# Engineering an antibody against a Lokiarchaeota AAA+ lid domain protein

The target is an AAA ATPase AAA+ lid domain-containing protein from Candidatus Lokiarchaeota archaeon.

Target sequence (residues cited without a chain label): MIDFPIPEEEARKSIFKIHTRTLNIEGELNIKKLVELTEGATGADIKAICTEAGMFAIRKEARRIVKDDFIEAVNKVMNKMKDKALQSRMYT

Starting antibody Fv, with heavy (HC) and light (LC) chains each numbered sequentially: VH: EVQLVESGGGLVQPGGSLRLSCAASGFTFSKFAMNWVRQAPGKGLEWVSYISSYSDRTYYADSVKGRFTISRDNAKNSLYLQMNSLRAEDTAVYYCARLIDPLITNSNEDHWGQGTLVTVSS VL: DIQLTQSPSSLSASVGDRVTITCQASQDIGRFINWYQQKPGKAPKLLIYDASKLQTGVPSRFSGSGSGTDFTFTISSLQPEDIATYYCQQDFLFKSITFGGGTKVEIK

Backbone model:
């Protein structure tokens, strides 16, 4: 019996590659680490993370996206996801 | 081989200024963010400052904000720390460091200089 | 500010003993913890990064574990060359890097 890889992880890797290819990022981005930080994220969430990372850099008038921009973006998007889940449980 | 060599330490009176330098070799300096970390005699490590590879991001510990300025010259492979309004509590060995970055591929090696001593004393 | 509370501040153990050092963060920092070894008169040396990953060239008797706020560093069999001070360090955000207070390890 052949075990198939978990498509969710490979799919998230591919989606991160798509949405980061046009970003001006300091260094070569560790996609594997980003996938690890975003367990449960949808493709739309990943697109939002990459967009927010770019926006954090723009607000700081920086030329490049750095680690902190991505971490803040991950936290913003993933916390919004958790807040929606919490609010749903509160009203059931 | 990666080398980081600090210089510019010495004895200075409170309120004085010093400029620390760090000469880098053995790696492409312009590709890496750099840090200063200090250690007061007999005490633990304290992060001081960060500068991104193109100098468009700088961060400072609260204890030094407004007094210290980090800078770099990528053409000279050099990192600097301008220290103004020095206080007795700034007395420490100052390390130049290339710290790891978990979001950058193959940025899992750190490198430190041997440090330069700054003594702030009346 | 993310504070790291490292325990104990010092310890003495015999060669071959298991040594355990803990580090507690004041907020959830995921796995953004590193462990450094510093010998007297020398710069710190990275041993463990990303909570549990062993740096190249570091002996396998060193290990790290934990996630969130509670982290553990272990020397499975203390050797004479392991006399040093050990520091945890968090890099959750580069704008606010912090170190633990350190643990001095001595041989009885």
């Amino acid at each position: 019996m052949i075990d198939f890889p978990i498509p969710e992880e490979e799919a998230r890797k591919s989606i991160f590659k798509i949405h980061t290819r046009t970003l001006n990022i300091e260094g070569e981005l560790n996609i594997k680490k980003l996938v690890e930080l975003t367990e449960g994220a949808t493709g739309a969430d990943i697109k939002a993370i990459c967009t927010e990372a770019g926006m954090f850099a723009i607000r700081k008038e920086a030329r490049r996206i750095v680690k902190d921009d991505f971490i803040e973006a991950v936290n913003k998007v993933m916390n919004k996801m958790k807040d929606k889940a919490l609010q749903s449980r509160m009203y059931t | 081989e990666v080398q980081l060599v600090e210089s510019g330490g010495g004895l200075v009176q409170p309120g004085g200024s010093l400029r620390l330098s760090c000469a880098a070799s053995g790696f492409t300096f312009s590709k890496f963010a750099m840090n200063w970390v200090r250690q007061a005699p007999g005490k633990g490590l304290e992060w001081v400052s960060y500068i991104s590879s193109y100098s468009d991001r700088t961060y400072y510990a609260d204890s030094v904000k407004g007094r210290f300025t980090i800078s770099r010259d990528n053409a000279k492979n050099s990192l600097y720390l301008q220290m103004n309004s020095l206080r007795a509590e700034d007395t420490a060995v100052y390390y130049c460091a290339r710290l790891i970055d978990p979001l950058i591929t193959n940025s899992n090696e750190d490198h430190w200089g041997q440090g330069t001593l700054v003594t702030v004393s009346s | 500010d993310i504070q790291l509370t490292q325990s104990p501040s010092s310890l003495s153990a015999s060669v071959g003993d298991r040594v355990t050092i803990t580090c507690q963060a004041s907020q959830d920092i995921g796995r953004f913890i590193n462990w450094y070894q510093q010998k007297p008169g020398k710069a710190p040396k990275l041993l463990i990064y990303d909570a549990s990953k062993l740096q190249t060239g570091v002996p396998s008797r060193f290990s790290g574990s934990g996630s969130g706020t509670d982290f553990t560093f272990t020397i499975s069999s203390l050797q004479p060359e392991d006399i040093a001070t050990y520091y945890c360090q968090q890099d959750f955000l580069f704008k606010s890097i912090t170190f633990g207070g350190g643990t001095k390890v001595e041989i009885k």

All structures and binding effects described here are predicted by computation, not measured.

## 1. HC L103G and LC K95R

HC L103, in CDR-H3, packs against target K33, L34, K67 and I71 and shares a backbone hydrogen bond with N30. LC K95, in CDR-L3, pairs with E72. The candidate's predicted interface is worse than that of the baseline, the starting design, which stays. Arginine keeps the salt bridge, but glycine only grazes N30, so lost hydrophobic packing is the likely cause.

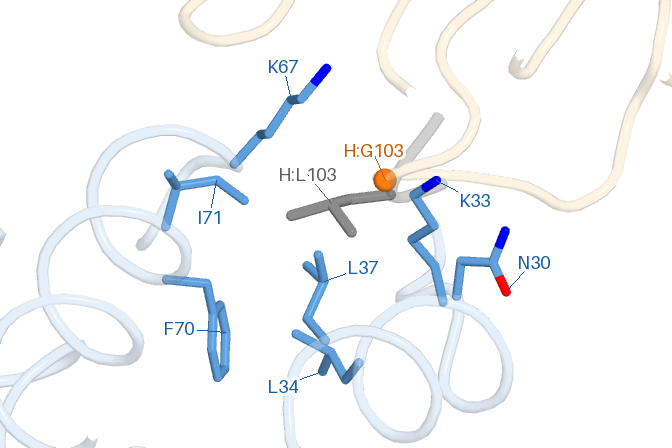
HC L103G beside target N30, K33, L34, K67 and I71, with the old side chain gray, the new one orange and target residues blue. Throughout, dashed lines are the polar contacts of just the one model drawn; the text counts only contacts that most of the models share.

## 2. HC Y54E, HC D101Y, LC D91E and LC K95Y

HC Y54 rests on R64, HC D101 grazes K67, the LC D91 backbone bonds to K67, and LC K95 pairs with E72. Given these edits, the binder is predicted to bind far worse, and the baseline stays. No reliable pose emerges, so contacts cannot identify the cause.

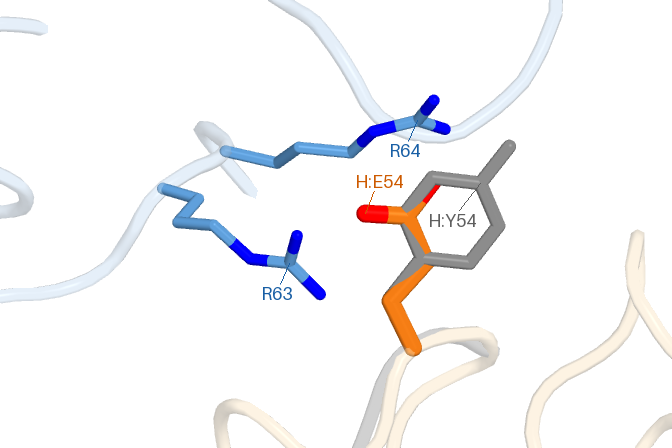
HC Y54E, laid onto the baseline pose, near target R63 and R64.

## 3. HC Y54H and LC G30Y

HC Y54, in CDR-H2, packs against R64, while LC G30, in CDR-L1, has no lasting contact. The pair appears beneficial to predicted binding and enters the baseline. Histidine keeps the R64 contact, tyrosine reaches L37, and HC Y59 settles against D68. Covering the hydrophobic L37 plausibly helps, although neither edit is tested alone.

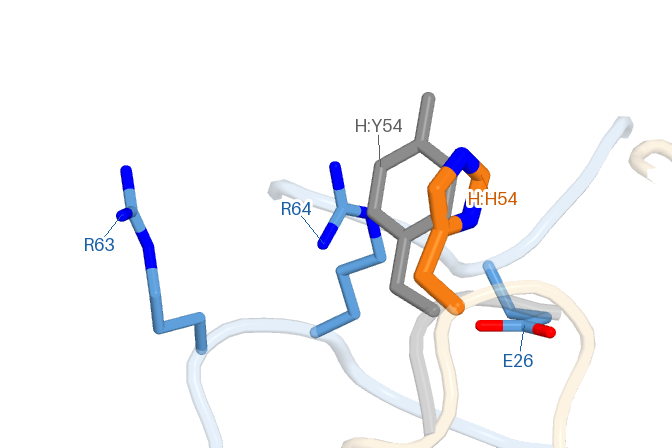
HC Y54H near target E26, R63 and R64.

## 4. HC H54R and LC F32L

HC H54 lies against R64, and the LC F32 ring spans K33, L37, K67 and I71. The modelled interface is worse than the baseline's, and both edits are dropped. Leucine reaches only I71, and arginine puts a positive charge beside R64. Either reduced packing or repulsion could account for the decline.

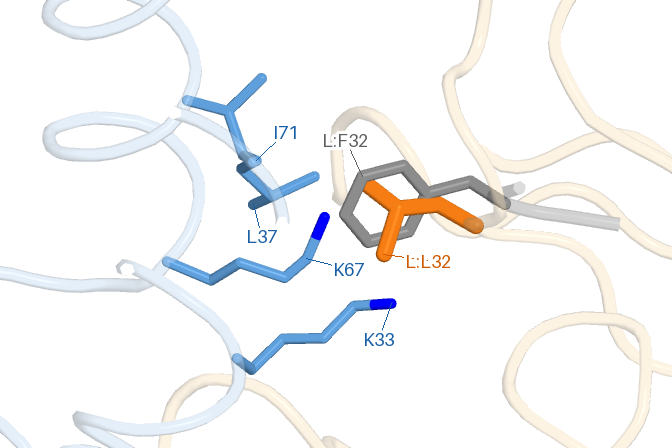
LC F32L among target K33, L37, K67 and I71.

## 5. HC S53N and HC Y59D

HC S53 hydrogen-bonds to E26, and HC Y59 packs against D68. With these edits, the binder is expected to bind far worse, so neither is kept. The model finds no dependable pose, leaving the cause unresolved.

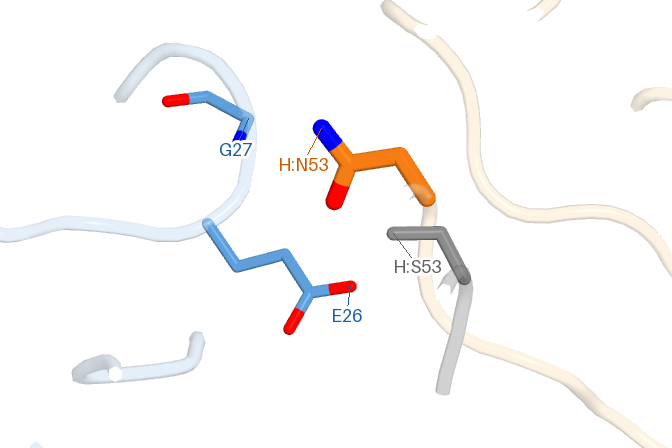
HC S53N beside target E26 and G27.

## 6. HC L103Q and LC D91N

HC L103 sits among L29, K33, L34, K67 and I71, while the LC D91 backbone bonds to K67. The pair appears highly detrimental to predicted binding and is discarded. Asparagine keeps its bond, but glutamine touches only K67 and loses the backbone bond to N30. HC I104 also leaves I25, E26 and G27. A polar amide probably suits this largely nonpolar pocket poorly.

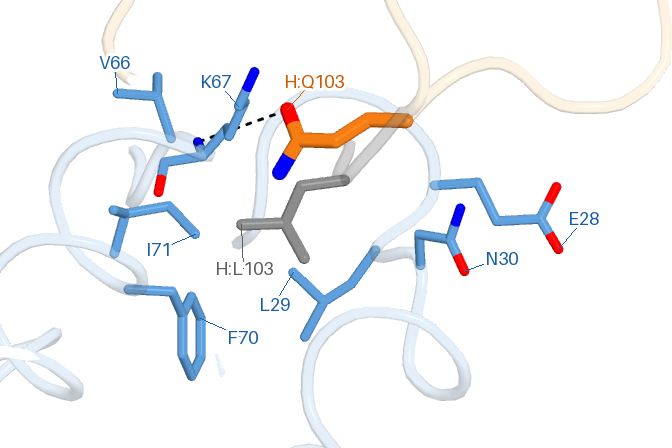
HC L103Q with target L29, N30, K67, F70 and I71.

## 7. HC S52F and LC L93M

HC S52 brushes E26 and V66, and LC L93 packs against D68 and I71. The predicted interface is far worse than that of the baseline, which stands. Without a trustworthy pose, crowding by the phenylalanine is only a guess.

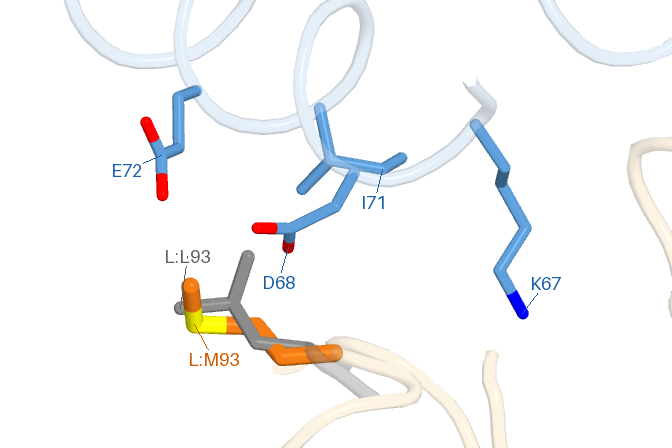
LC L93M near target D68, I71 and E72.

## 8. HC S52R and LC F94L

HC S52 lies at the edge of E26 and V66, while LC F94 packs against K67 and bonds to D68 through its backbone. Given these edits, the binder is predicted to bind far worse, and both are dropped. Again no pose is reliable. This candidate and the previous one both enlarge HC 52 considerably, suggesting limited room there.

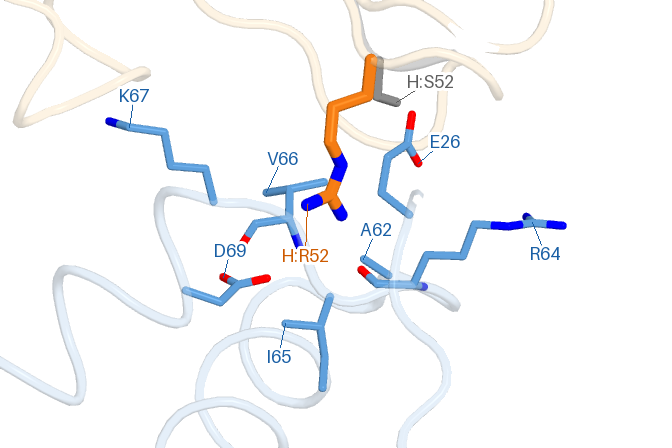
HC S52R, laid onto the baseline pose, near target E26, R64, V66 and D69.

## 9. HC P102T and LC K95R

The HC P102 backbone bonds to N30, while LC K95 has a backbone bond to D68 and a salt bridge to E72. The edits appear beneficial to predicted binding and join the baseline. Arginine reproduces the lysine's contacts. Threonine keeps the N30 bond and adds packing and a hydrogen bond with K33, a plausible but unisolated source of the gain.

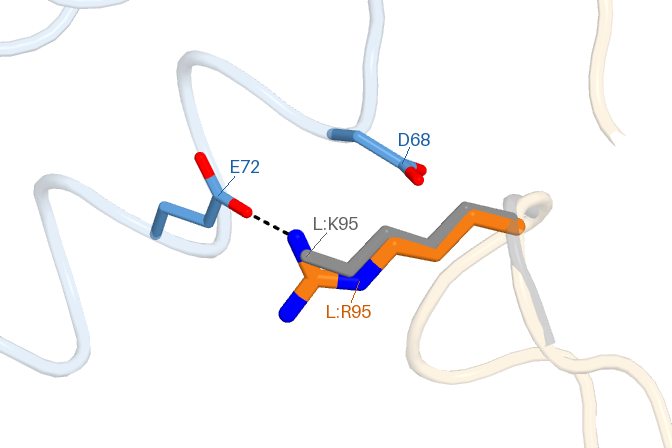
LC K95R beside target D68 and E72.

## 10. HC D101E and LC L93I

HC D101 scarcely reaches K67, and LC L93 covers D68 and I71. The computed interface is worse than the baseline's, so neither edit is kept. Glutamate and LC D91 both gain salt bridges to K67, but isoleucine loses I71 and HC T102 stops packing against K33. The new charge pairs apparently fail to repay the lost packing.

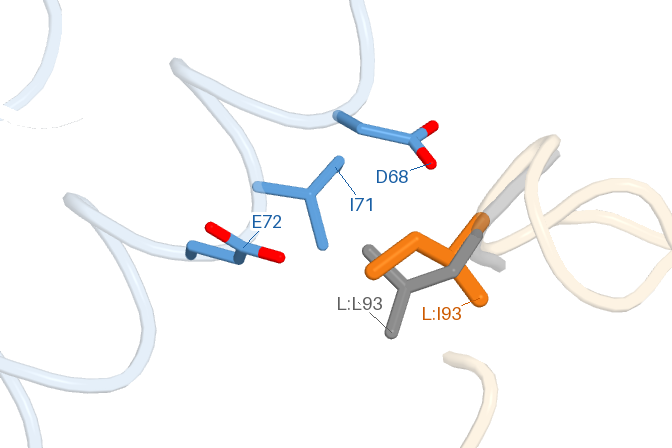
LC L93I near target D68, I71 and E72.

## 11. HC H54F, HC R57K, HC L103I and LC R95K

HC H54 touches R64, HC R57 bonds to the R64 backbone and pairs with D69, HC L103 fills its pocket, and LC R95 pairs with E72. With these edits, the binder is expected to bind worse, and the baseline stays. Most contacts survive, but HC K57 lacks the bond to R64 and HC S53 loses E26. These CDR-H2 losses may explain the result.

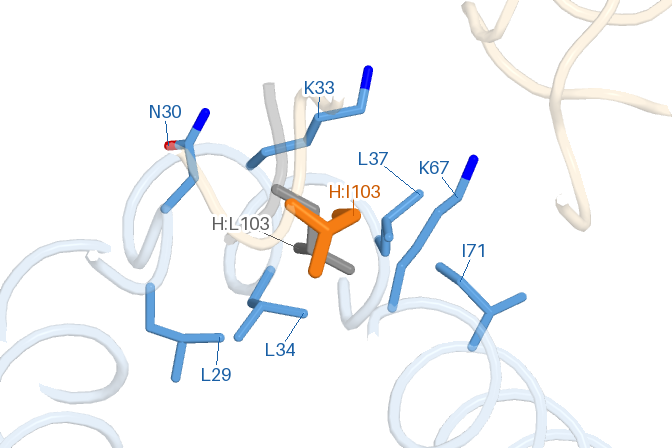
HC L103I among target L29, K33, L34, K67 and I71.

## 12. HC S52V and LC F92Y

HC S52 skims E26 and V66, and LC F92 packs against I71. The pair appears inconsequential for predicted binding and is not adopted. Valine makes no lasting contact, while tyrosine adds a hydrogen bond to N75. Gains and losses elsewhere, including a lost salt bridge between HC D56 and R64, may cancel.

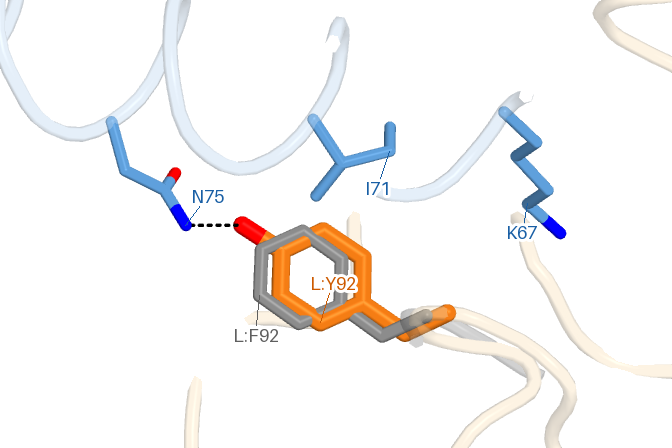
LC F92Y near target K67, I71 and N75.

## 13. HC Y59D and LC F94D

HC Y59 rests on D68, while LC F94 packs against K67 and has a backbone bond to D68. The predicted interface roughly equals that of the baseline, which is retained. LC D94 forms a salt bridge with K67, but both aspartates approach the negative D68, so attraction and repulsion may balance. Tolerance of HC Y59D here casts suspicion on HC S53N in candidate 5, although the backgrounds differ.

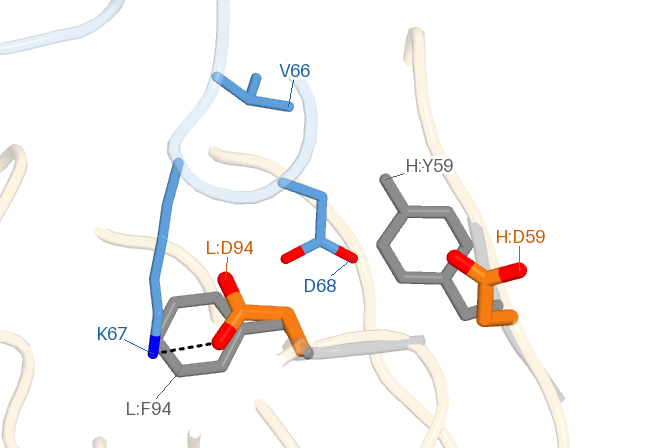
LC F94D and HC Y59D near target V66, K67 and D68.

## 14. HC S53R, HC I104T, LC L93F and LC F94S

HC S53 hydrogen-bonds to E26, and HC I104 packs against I25, E26, G27, V66 and K67. LC L93 touches D68 and I71, and LC F94 touches K67 and D68. Given these edits, the binder is predicted to bind better and becomes the baseline.

Arginine forms a salt bridge with E26, and phenylalanine extends its packing to E72. Threonine and serine give up packing but retain backbone bonds to E28 and D68, respectively. The added charge pair and broader ring plausibly outweigh those losses, though no edit can be credited alone.

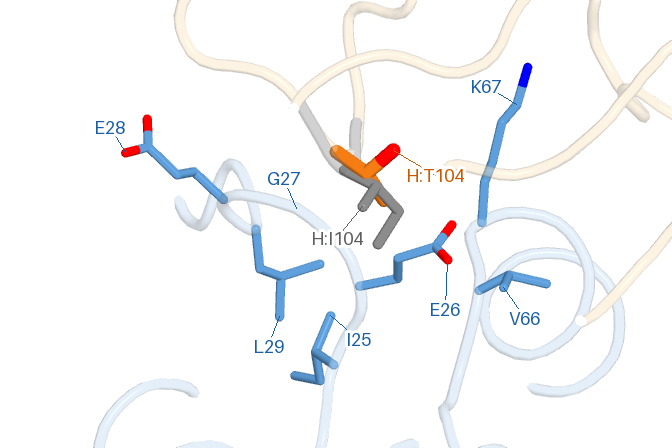
HC I104T with target I25, E26, G27, E28, V66 and K67.

## 15. HC Y59K, HC T102E, LC F93R and LC S94Y

HC Y59 now only brushes V66 and D68, and LC F93 covers D68, I71 and E72. The HC T102 and LC S94 backbones bond to N30 and D68, respectively. The set appears highly detrimental to predicted binding and is discarded.

Lysine pairs with D68 and glutamate with K33. However, arginine loses the ring's packing, tyrosine trades the D68 backbone bond for packing, and HC R53 loses its salt bridge. Charge matching seemingly cannot compensate.

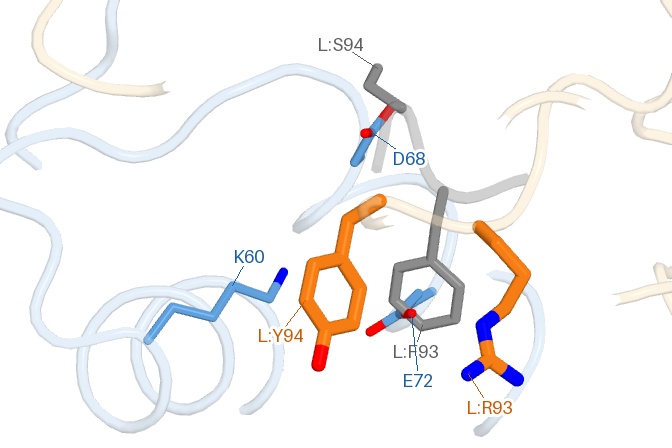
LC S94Y and LC F93R near target K60, D68 and E72, with the old binder laid onto the new pose.

## 16. HC R53K, LC Y30A, LC D50A and LC R95K

HC R53 pairs with E26, LC Y30 covers L37, LC D50 pairs with K33, and LC R95 bridges D68 and E72. The modelled interface is far worse than that of the baseline, which stays. Both alanines barely reach the target, HC K53 makes no salt bridge, and LC K95 pairs only with E72. The losses probably accumulate.

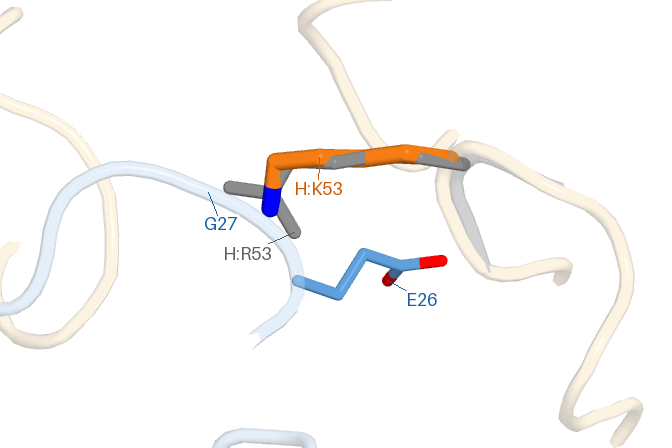
HC R53K beside target E26 and G27.

## 17. HC H54Y, HC R57Y, HC T102K and LC F92Y

HC H54 touches E26 and R64, HC R57 bonds to R64 and D69, HC T102 bonds to N30, and LC F92 packs against I71 and N75. With these edits, the binder is expected to bind worse, and none is kept. HC Y57 packs against K60, A62 and V66 but loses the arginine's polar bonds. HC R53 also loses its salt bridge, again suggesting that CDR-H2 charge pairs matter.

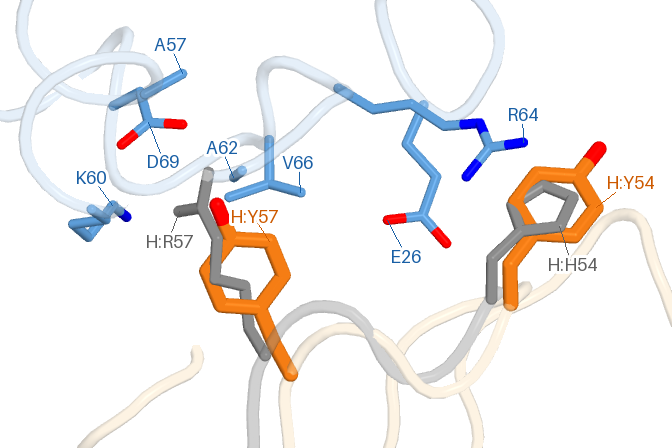
HC R57Y and HC H54Y near target E26, K60, R64, V66 and D69.

## 18. LC F92Y and LC R95K

LC F92 packs against I71 and N75, and LC R95 pairs with D68 and E72. The edits appear inconsequential for predicted binding, and the baseline stays. Tyrosine hydrogen-bonds to N75, while lysine loses the D68 salt bridge. The effects may be small or may offset each other.

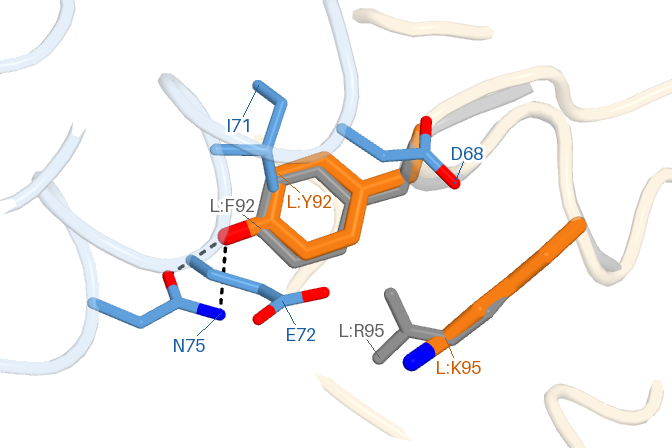
LC F92Y and LC R95K near target D68, I71, E72 and N75.

## The resulting design

Candidate 14 is the best overall, with a confidently modelled interface and far better predicted binding than the start. It carries HC S53R, Y54H, P102T and I104T, and LC G30Y, L93F, F94S and K95R.

Final sequence: VH: EVQLVESGGGLVQPGGSLRLSCAASGFTFSKFAMNWVRQAPGKGLEWVSYISRHSDRTYYADSVKGRFTISRDNAKNSLYLQMNSLRAEDTAVYYCARLIDTLTTNSNEDHWGQGTLVTVSS VL: DIQLTQSPSSLSASVGDRVTITCQASQDIYRFINWYQQKPGKAPKLLIYDASKLQTGVPSRFSGSGSGTDFTFTISSLQPEDIATYYCQQDFFSRSITFGGGTKVEIK

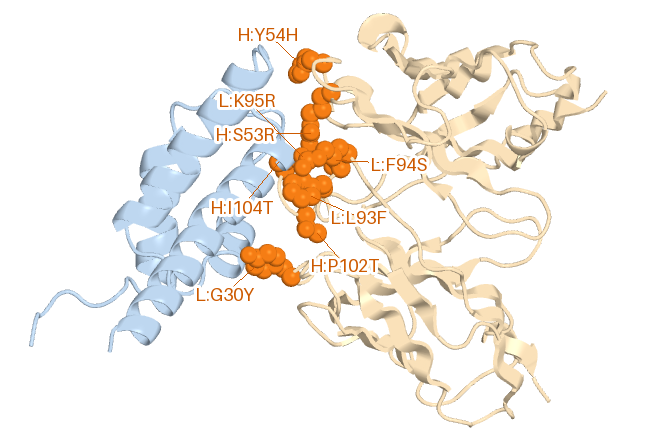
The final complex, with the target pale blue, the binder pale orange and side chains that differ from the start as orange spheres.

## What this target wants from a binder

Because edits come in groups, these preferences are inferences. The predictions favor hydrophobic coverage of target L34, L37 and I71 and the nonpolar stems of K33 and K67. Leucine at HC 103 fills the pocket, with aromatic rings at LC 30, 32, 92 and 93 around it. Backbone bonds from HC 102–105 to E28 and N30, and from LC 94 and 95 to D68, help position the loops.

Around this core, the predictions favor arginine at HC 53 for E26 and at HC 57 for D69, a positive residue at LC 95 for E72, and aspartate at LC 50 for K33. Histidine suits HC 54, and small polar residues are accepted at HC 102, HC 104 and LC 94.

They disfavor bulk at HC 52, glycine or glutamine at HC 103, a smaller side chain at LC 32, positive charge at HC 54 beside R64, and new salt bridges gained at the expense of packing on I71.